Biochemist: The target is N-acetylglucosamine kinase from Flavobacteriaceae: MVSLGYTLMDDASGNWYGKQLLKDYNYGKMPGVLMERFAAEYNTDPDYIKYNLYKLPNPNAYLAKHAEFIFKNLEERYIKKLLRKGLRKFSRNMILQFQEELKQYKVHFVGSIAHFAEKRIKQVANEFDYEVGNIVRRPIEGLVHYHIAKIKQQQNV

The starting design is an 88-residue minibinder: DFLEEIVRAMKASDLIKDAKLNENGSITVTRKDGKVDTLLFDPGLPATMPYPDDKITRVLLPVVLDTDDMVTLAFDIDEDGVKFISIN

Computed backbone of the complex, before any changes:
Amino acid sequence: MVSLGYTLMDDASGNWYGKQLLKDYNYGKMPGVLMERFAAEYNTDPDYIKYNLYKLPNPNAYLAKHAEFIFKNLEERYIKKLLRKGLRKFSRNMILQFQEELKQYKVHFVGSIAHFAEKRIKQVANEFDYEVGNIVRRPIEGLVHYHIAKIKQQQNV
Amino acid sequence: DFLEEIVRAMKASDLIKDAKLNENGSITVTRKDGKVDTLLFDPGLPATMPYPDDKITRVLLPVVLDTDDMVTLAFDIDEDGVKFISIN
């Protein structure tokens, strides 16, 4: 419970992004300069990666900490493409499920990645023809707690 | 607290046969058709879609499956609480 709040609040909210970074590094799809920076910051030994993904109890936290690399390299073309790739997957899933709602209502993004990825968010939203509302650097669980607390206060009148 | 509310909302849904919060913080979901997924819960770019006139906020969480790529966990928050919408 507390650990979930920390994970969602603290970093890139980026299990998928961390997984993509490790995958691209392993298959040599990351540009050479970025591969050097990545290897300098993270342990890239395949056995260490496998151990953290499959033997230790917190693979989500392990993956998410690699997403910090995105914030440190935001101006790199590779990073911009990676952000768009994740946003496109999200946008396709949303349209598949909520096409009619997206015609009427704005989508608000929350968290640290959203704050730094505003340009990419608006670019992809324009591509998929939905409207972006606010981009808020508040963790999603804090917003959920606020709404739940507000509901409880109204019920205790 | 937050994860417990999500699991409770899943269990209350017609679409979900069972849901379990695992020791490592992941959620194992059994859909009505028998399909089992384990959500590696750390949402990518969380989003909300408020419906102001209805006083409902849809929360959209991109999450990673242990066997698949990214899916979106959707639930609504309103005056009655948390309601599960979908995992796709």

Where do they meet?

Structural biologist: Binder strand 4 pairs with the target strand at H108 and V110 through backbone hydrogen bonds. Alongside it, binder L45, A47 and L60 cover a hydrophobic surface that includes target F90, F109 and I113. All structures and binding outcomes here are computer predictions, with nothing measured.

Biochemist: Does binding go down after the binder mutations P46V/D69T?

Structural biologist: No, predicted binding goes up, and both are carried forward. Valine keeps proline's backbone hydrogen bond with target V110 and its contact with I140, while binder G44 gains a backbone bond to target I113. Loop position 69 makes no steady contact either way. Valine's preference for strands may explain the gain, though neither mutation is tested alone.

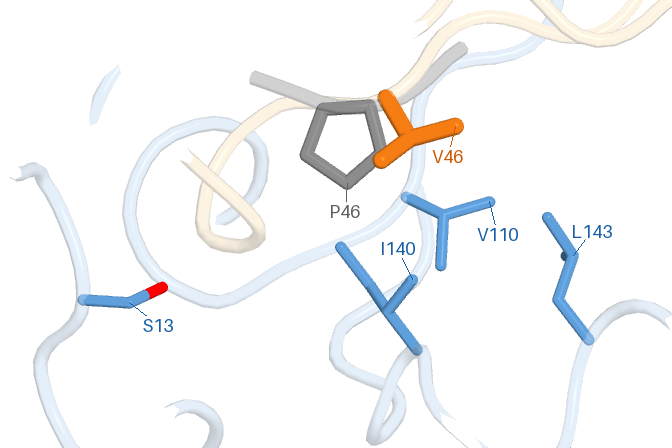
P46V near target V110 and I140, with the old side chain gray, the new one orange and target residues blue. In every panel, a dashed line is a polar contact in that particular model; the discussion ignores those that don't recur across predictions.

Biochemist: What verdict would you give F41N/P43T/V46R/I85W?

Structural biologist: Very unfavourable; predicted binding falls far below the best design so far, with no reliable pose. Previously, binder P43 and V46 both touch target I140, and binder I85 meets target F98. Charge or bulk may fit poorly at these hydrophobic contacts.

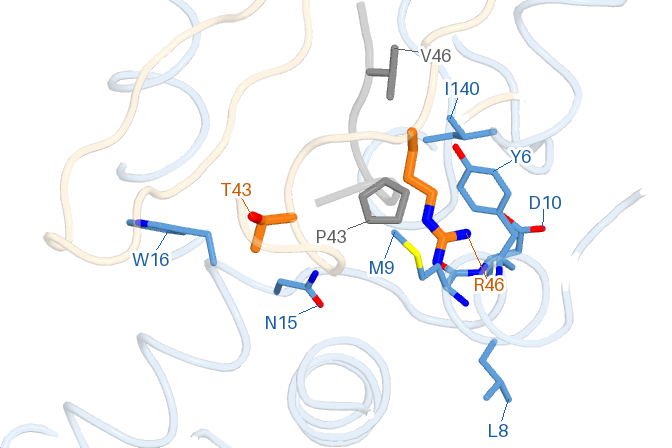
V46R and P43T laid onto the earlier pose, near target M9 and I140.

Biochemist: What's the likely effect of D42H/A74L?

Structural biologist: Likely a large loss in modelled binding. In the binder's loop, D42 hydrogen-bonds to the backbone of target G14; histidine instead rests against N15 and N60, and binder G44 loses its backbone bond to target A114. Binder position 74 still touches target F98, so I suspect the disturbed loop.

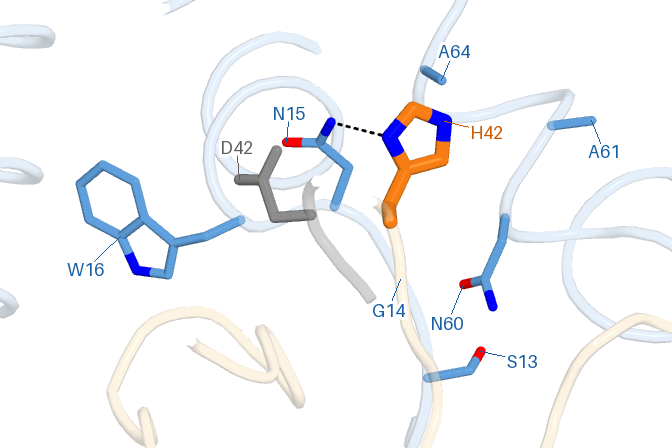
D42H beside target G14, N15 and N60.

Biochemist: Gain, loss or no change from F2K/S86E?

Structural biologist: A large predicted loss, and the pose shifts. F2 in the binder's helix lies against target I140, E141 and V144, whereas lysine only grazes L4. On strand 7, glutamate touches target Q97 without serine's hydrogen bond. Either change could matter.

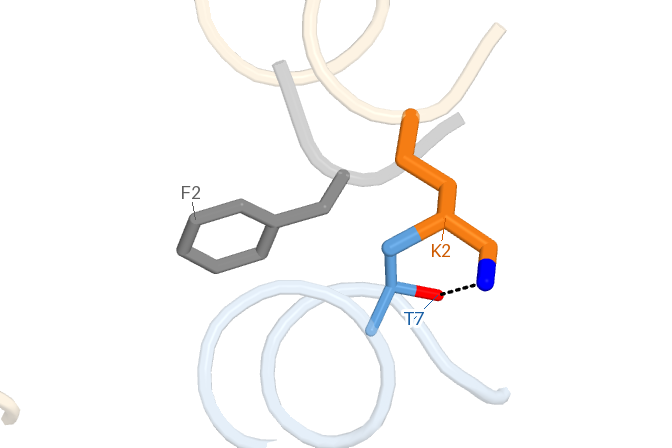
F2K near target T7, with the old binder laid onto the new pose.

Biochemist: Does binding drop with L3K/F41L/L60F/V64N?

Structural biologist: No, it is predicted to rise, making this the best design so far. On strand 5, F60 retains leucine's contacts with target F90, M94 and F98, plausibly filling that aromatic patch better. Binder N64 stays against target W16 and adds a hydrogen bond to N15, which the backbone of binder L41 now bonds to as well. Position 3 has no steady contact. All four carry forward, and none can take sole credit.

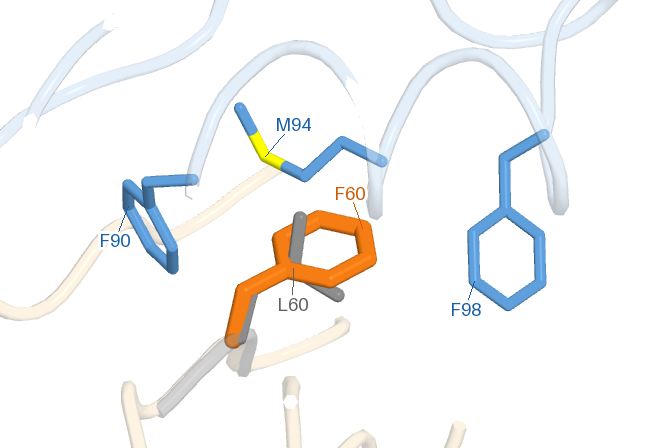
L60F among target F90, M94 and F98.

Biochemist: How would you judge R8E/D78T?

Structural biologist: Unfavourable; computed binding goes down. Helix position 8 makes no lasting contact, and loop position 78 only brushes the target before and after. Binder L41 and D42 lose hydrogen bonds elsewhere, but the mutated residues' contacts don't explain why.

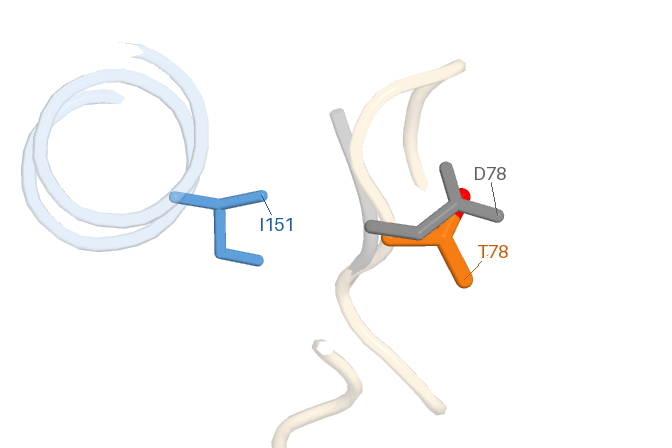
D78T near target I151.

Biochemist: What would you expect from L40K/L45N/E79N/I85T?

Structural biologist: A large expected loss, with no dependable pose. Binder loop residue L45 normally nestles among target L87, F90, F109, I113 and A114, where polar asparagine is probably costly to bury. The other mutations also put contacts at risk, including those with target N60, Q155 and F98.

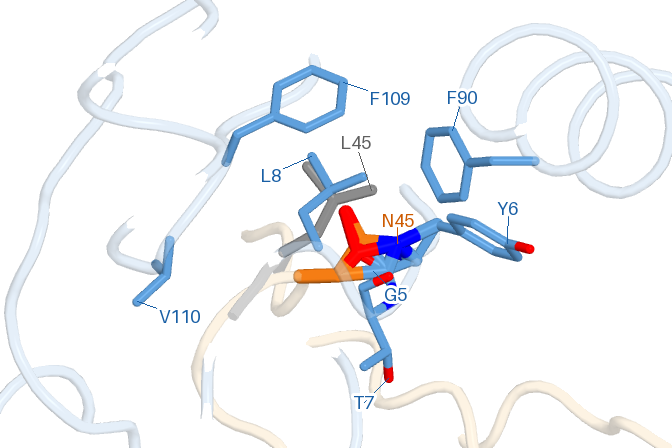
L45N with target F90, F109 and V110.

Biochemist: Is L40F/I56T/L65R/I77Y a gain, a loss or neither?

Structural biologist: A predicted loss. Binder position 40 still meets target N60, position 77 still meets target V144 and H147, and positions 56 and 65 are peripheral. Binder E79 loses its hydrogen bond to target Q155, perhaps because the bulkier tyrosine nudges its loop.

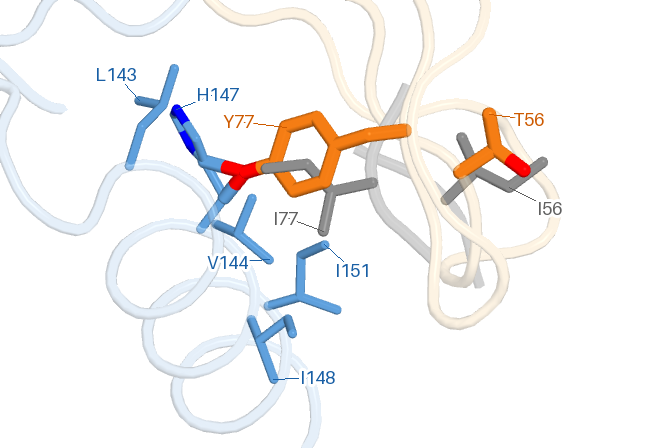
I77Y and I56T near target V144, H147 and I151.

Biochemist: Does Y51L/N88H lower binding?

Structural biologist: No, predicted binding stays about level, and the mutations are not kept. Leucine on strand 4 preserves tyrosine's contacts with target E101 and Y105. Binder H88 still touches target Q97 but lacks asparagine's hydrogen bond, suggesting that bond is dispensable here.

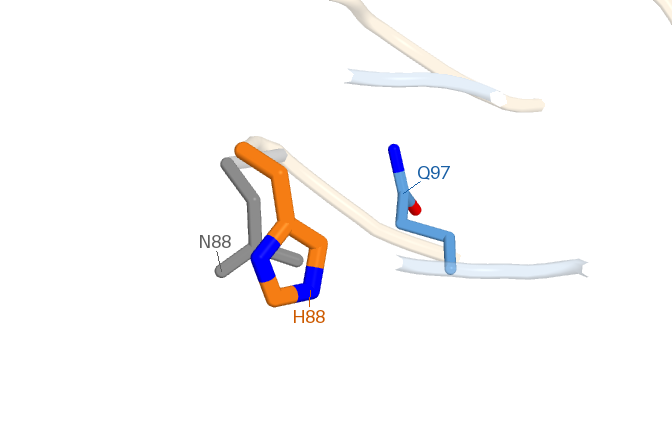
N88H beside target Q97.

Biochemist: Your verdict on L45K/M70R?

Structural biologist: Strongly unfavourable; modelled binding drops sharply and the binder cannot be placed with confidence. Lysine brings charge to binder L45's hydrophobic site, while arginine replaces a strand 6 methionine lying against target W16, G86, K89 and F90. Burying charge, or repulsion from K89, could be responsible.

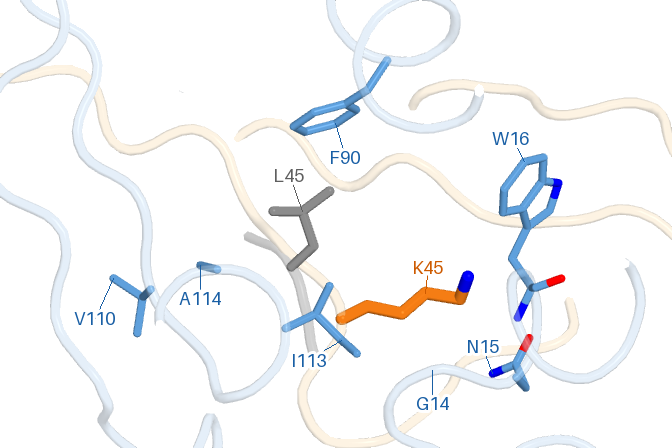
L45K laid onto the earlier pose, near target F90, I113 and A114.

Biochemist: What is A47T/R58Q/L65N/D78E likely to do?

Structural biologist: Cause a large loss in predicted binding, leaving the pose uncertain. Binder A47 faces target F90 and F109, where branched threonine may not fit. Glutamine also cannot reproduce binder R58's salt bridge with target E101. The two loop positions have little contact to lose.

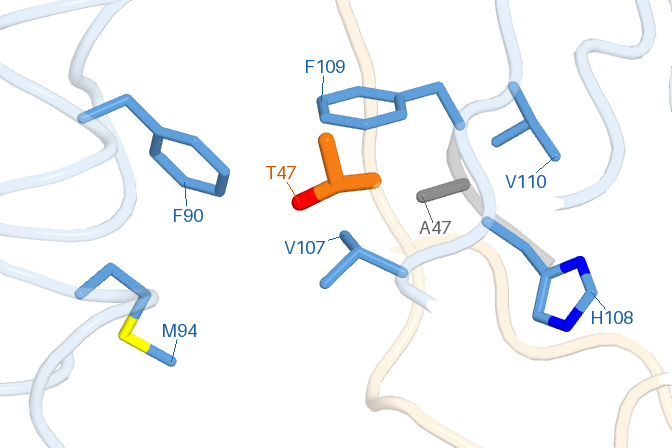
A47T near target F90 and F109.

Biochemist: Gain, loss or no change with N24D/A47Q/P50E/K55R?

Structural biologist: A large computed loss, despite added contacts. Binder E50 forms a salt bridge with target K150, binder R55 hydrogen-bonds to target Q155, and position 24 remains marginal. Binder Q47 reaches beyond alanine's partners to target M94 and V107, but neighbouring binder G44, L45 and M49 lose contacts. A long polar side chain may be crowding this hydrophobic space.

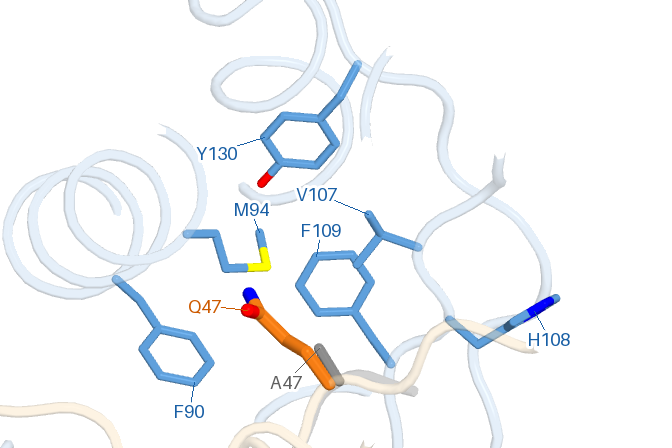
A47Q among target F90, M94, V107 and F109.

Biochemist: Is binding weaker after M49H/F60L?

Structural biologist: Yes, it is predicted to be far weaker, with no trustworthy pose. Binder M49 ordinarily lies along target E101, L102 and Y105, which may suit flexible methionine better than a polar ring. Earlier designs dock with leucine at 60, so I suspect M49H, though losing phenylalanine may contribute.

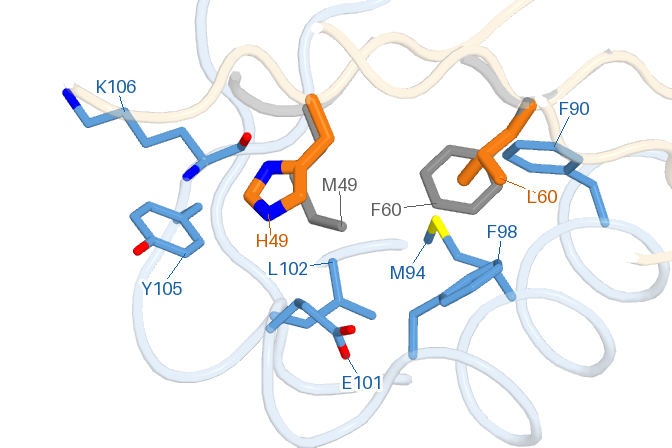
M49H and F60L near target F90, F98, L102 and Y105.

Biochemist: How do you rate P50K/P62D?

Structural biologist: Very unfavourable; expected binding falls steeply. Binder P50 rests on target H108, while lysine merely skims Y105. On strand 5, aspartate retains proline's contact with target F90, probably a poor neighbour for a carboxylate. Binder L41 and D42 also lose hydrogen bonds.

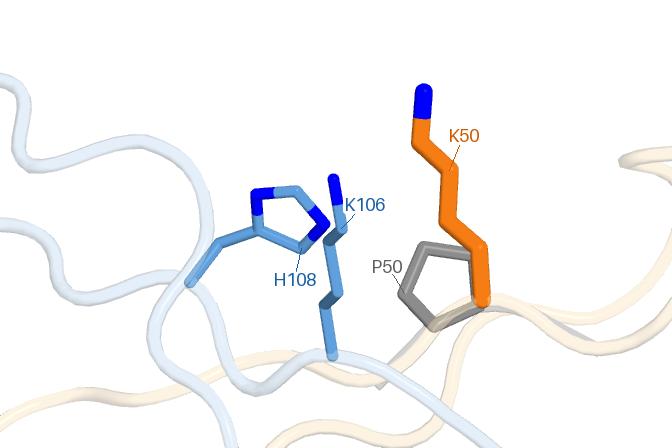
P50K near target K106 and H108.

Biochemist: What's the probable effect of P43R/E79D?

Structural biologist: Probably a large loss in computed binding. Binder R43 gains a salt bridge with target E141 but gives up proline's contacts with A12 and S13. The shorter binder D79 no longer reaches target K152 or Q155. Lost loop rigidity or lost reach may outweigh the new charge pair.

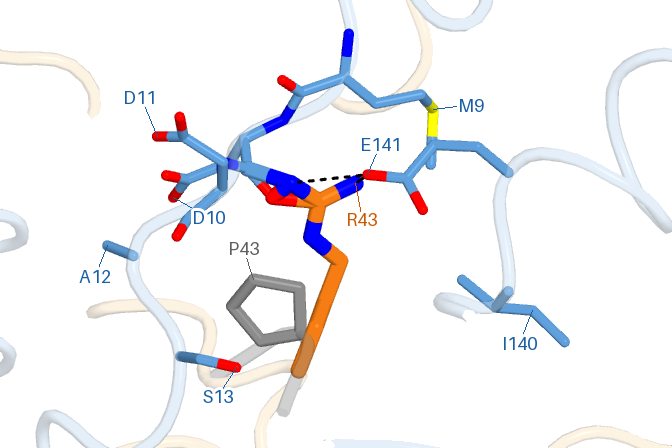
P43R near target D10, I140 and E141.

Biochemist: Gain, loss or no change from L41V/V46A?

Structural biologist: A predicted loss. Both strand positions keep their backbone hydrogen bonds, to target N15 and V110 respectively, and alanine still touches I140. Binder P43 loses contact with I140 while binder V59 gains it, so the contacts explain little. Alanine's smaller surface and weaker strand preference may matter.

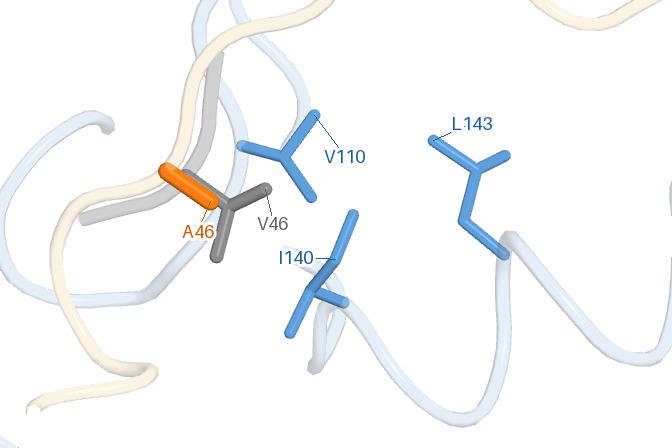
V46A beside target V110, I140 and L143.

Biochemist: Which design is best overall?

Structural biologist: The one combining P46V/D69T with L3K/F41L/L60F/V64N. It has a confidently modelled interface and far better predicted binding than the start: DFKEEIVRAMKASDLIKDAKLNENGSITVTRKDGKVDTLLLDPGLVATMPYPDDKITRVFLPVNLDTDTMVTLAFDIDEDGVKFISIN

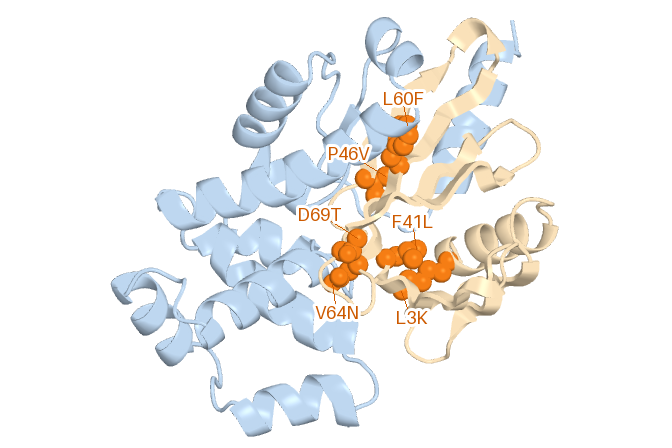
The final complex, with the target pale blue, the binder pale orange and side chains that differ from the start as orange spheres.

Biochemist: What does this target want from a binder?

Structural biologist: The predictions favour a binder strand paired with target H108 and V110, with valine at 46, small alanine at 47 and methionine at 49. Around target F90, they favour nonpolar binder residues: L45, F60, P62 and M70. In the loop before that strand, binder D42, P43 and G44 appear to hold a network of hydrogen bonds to the target backbone, with binder N64 bonding to target N15 nearby. At the edges, the preferred design keeps binder F2 against target I140, R58 paired with target E101, and E79 reaching target Q155.

Because the mutations come in groups, these individual preferences are inferences. The predictions argue against polar or charged groups on the hydrophobic patch, larger polar side chains at 47, and new salt bridges that come at the expense of existing packing.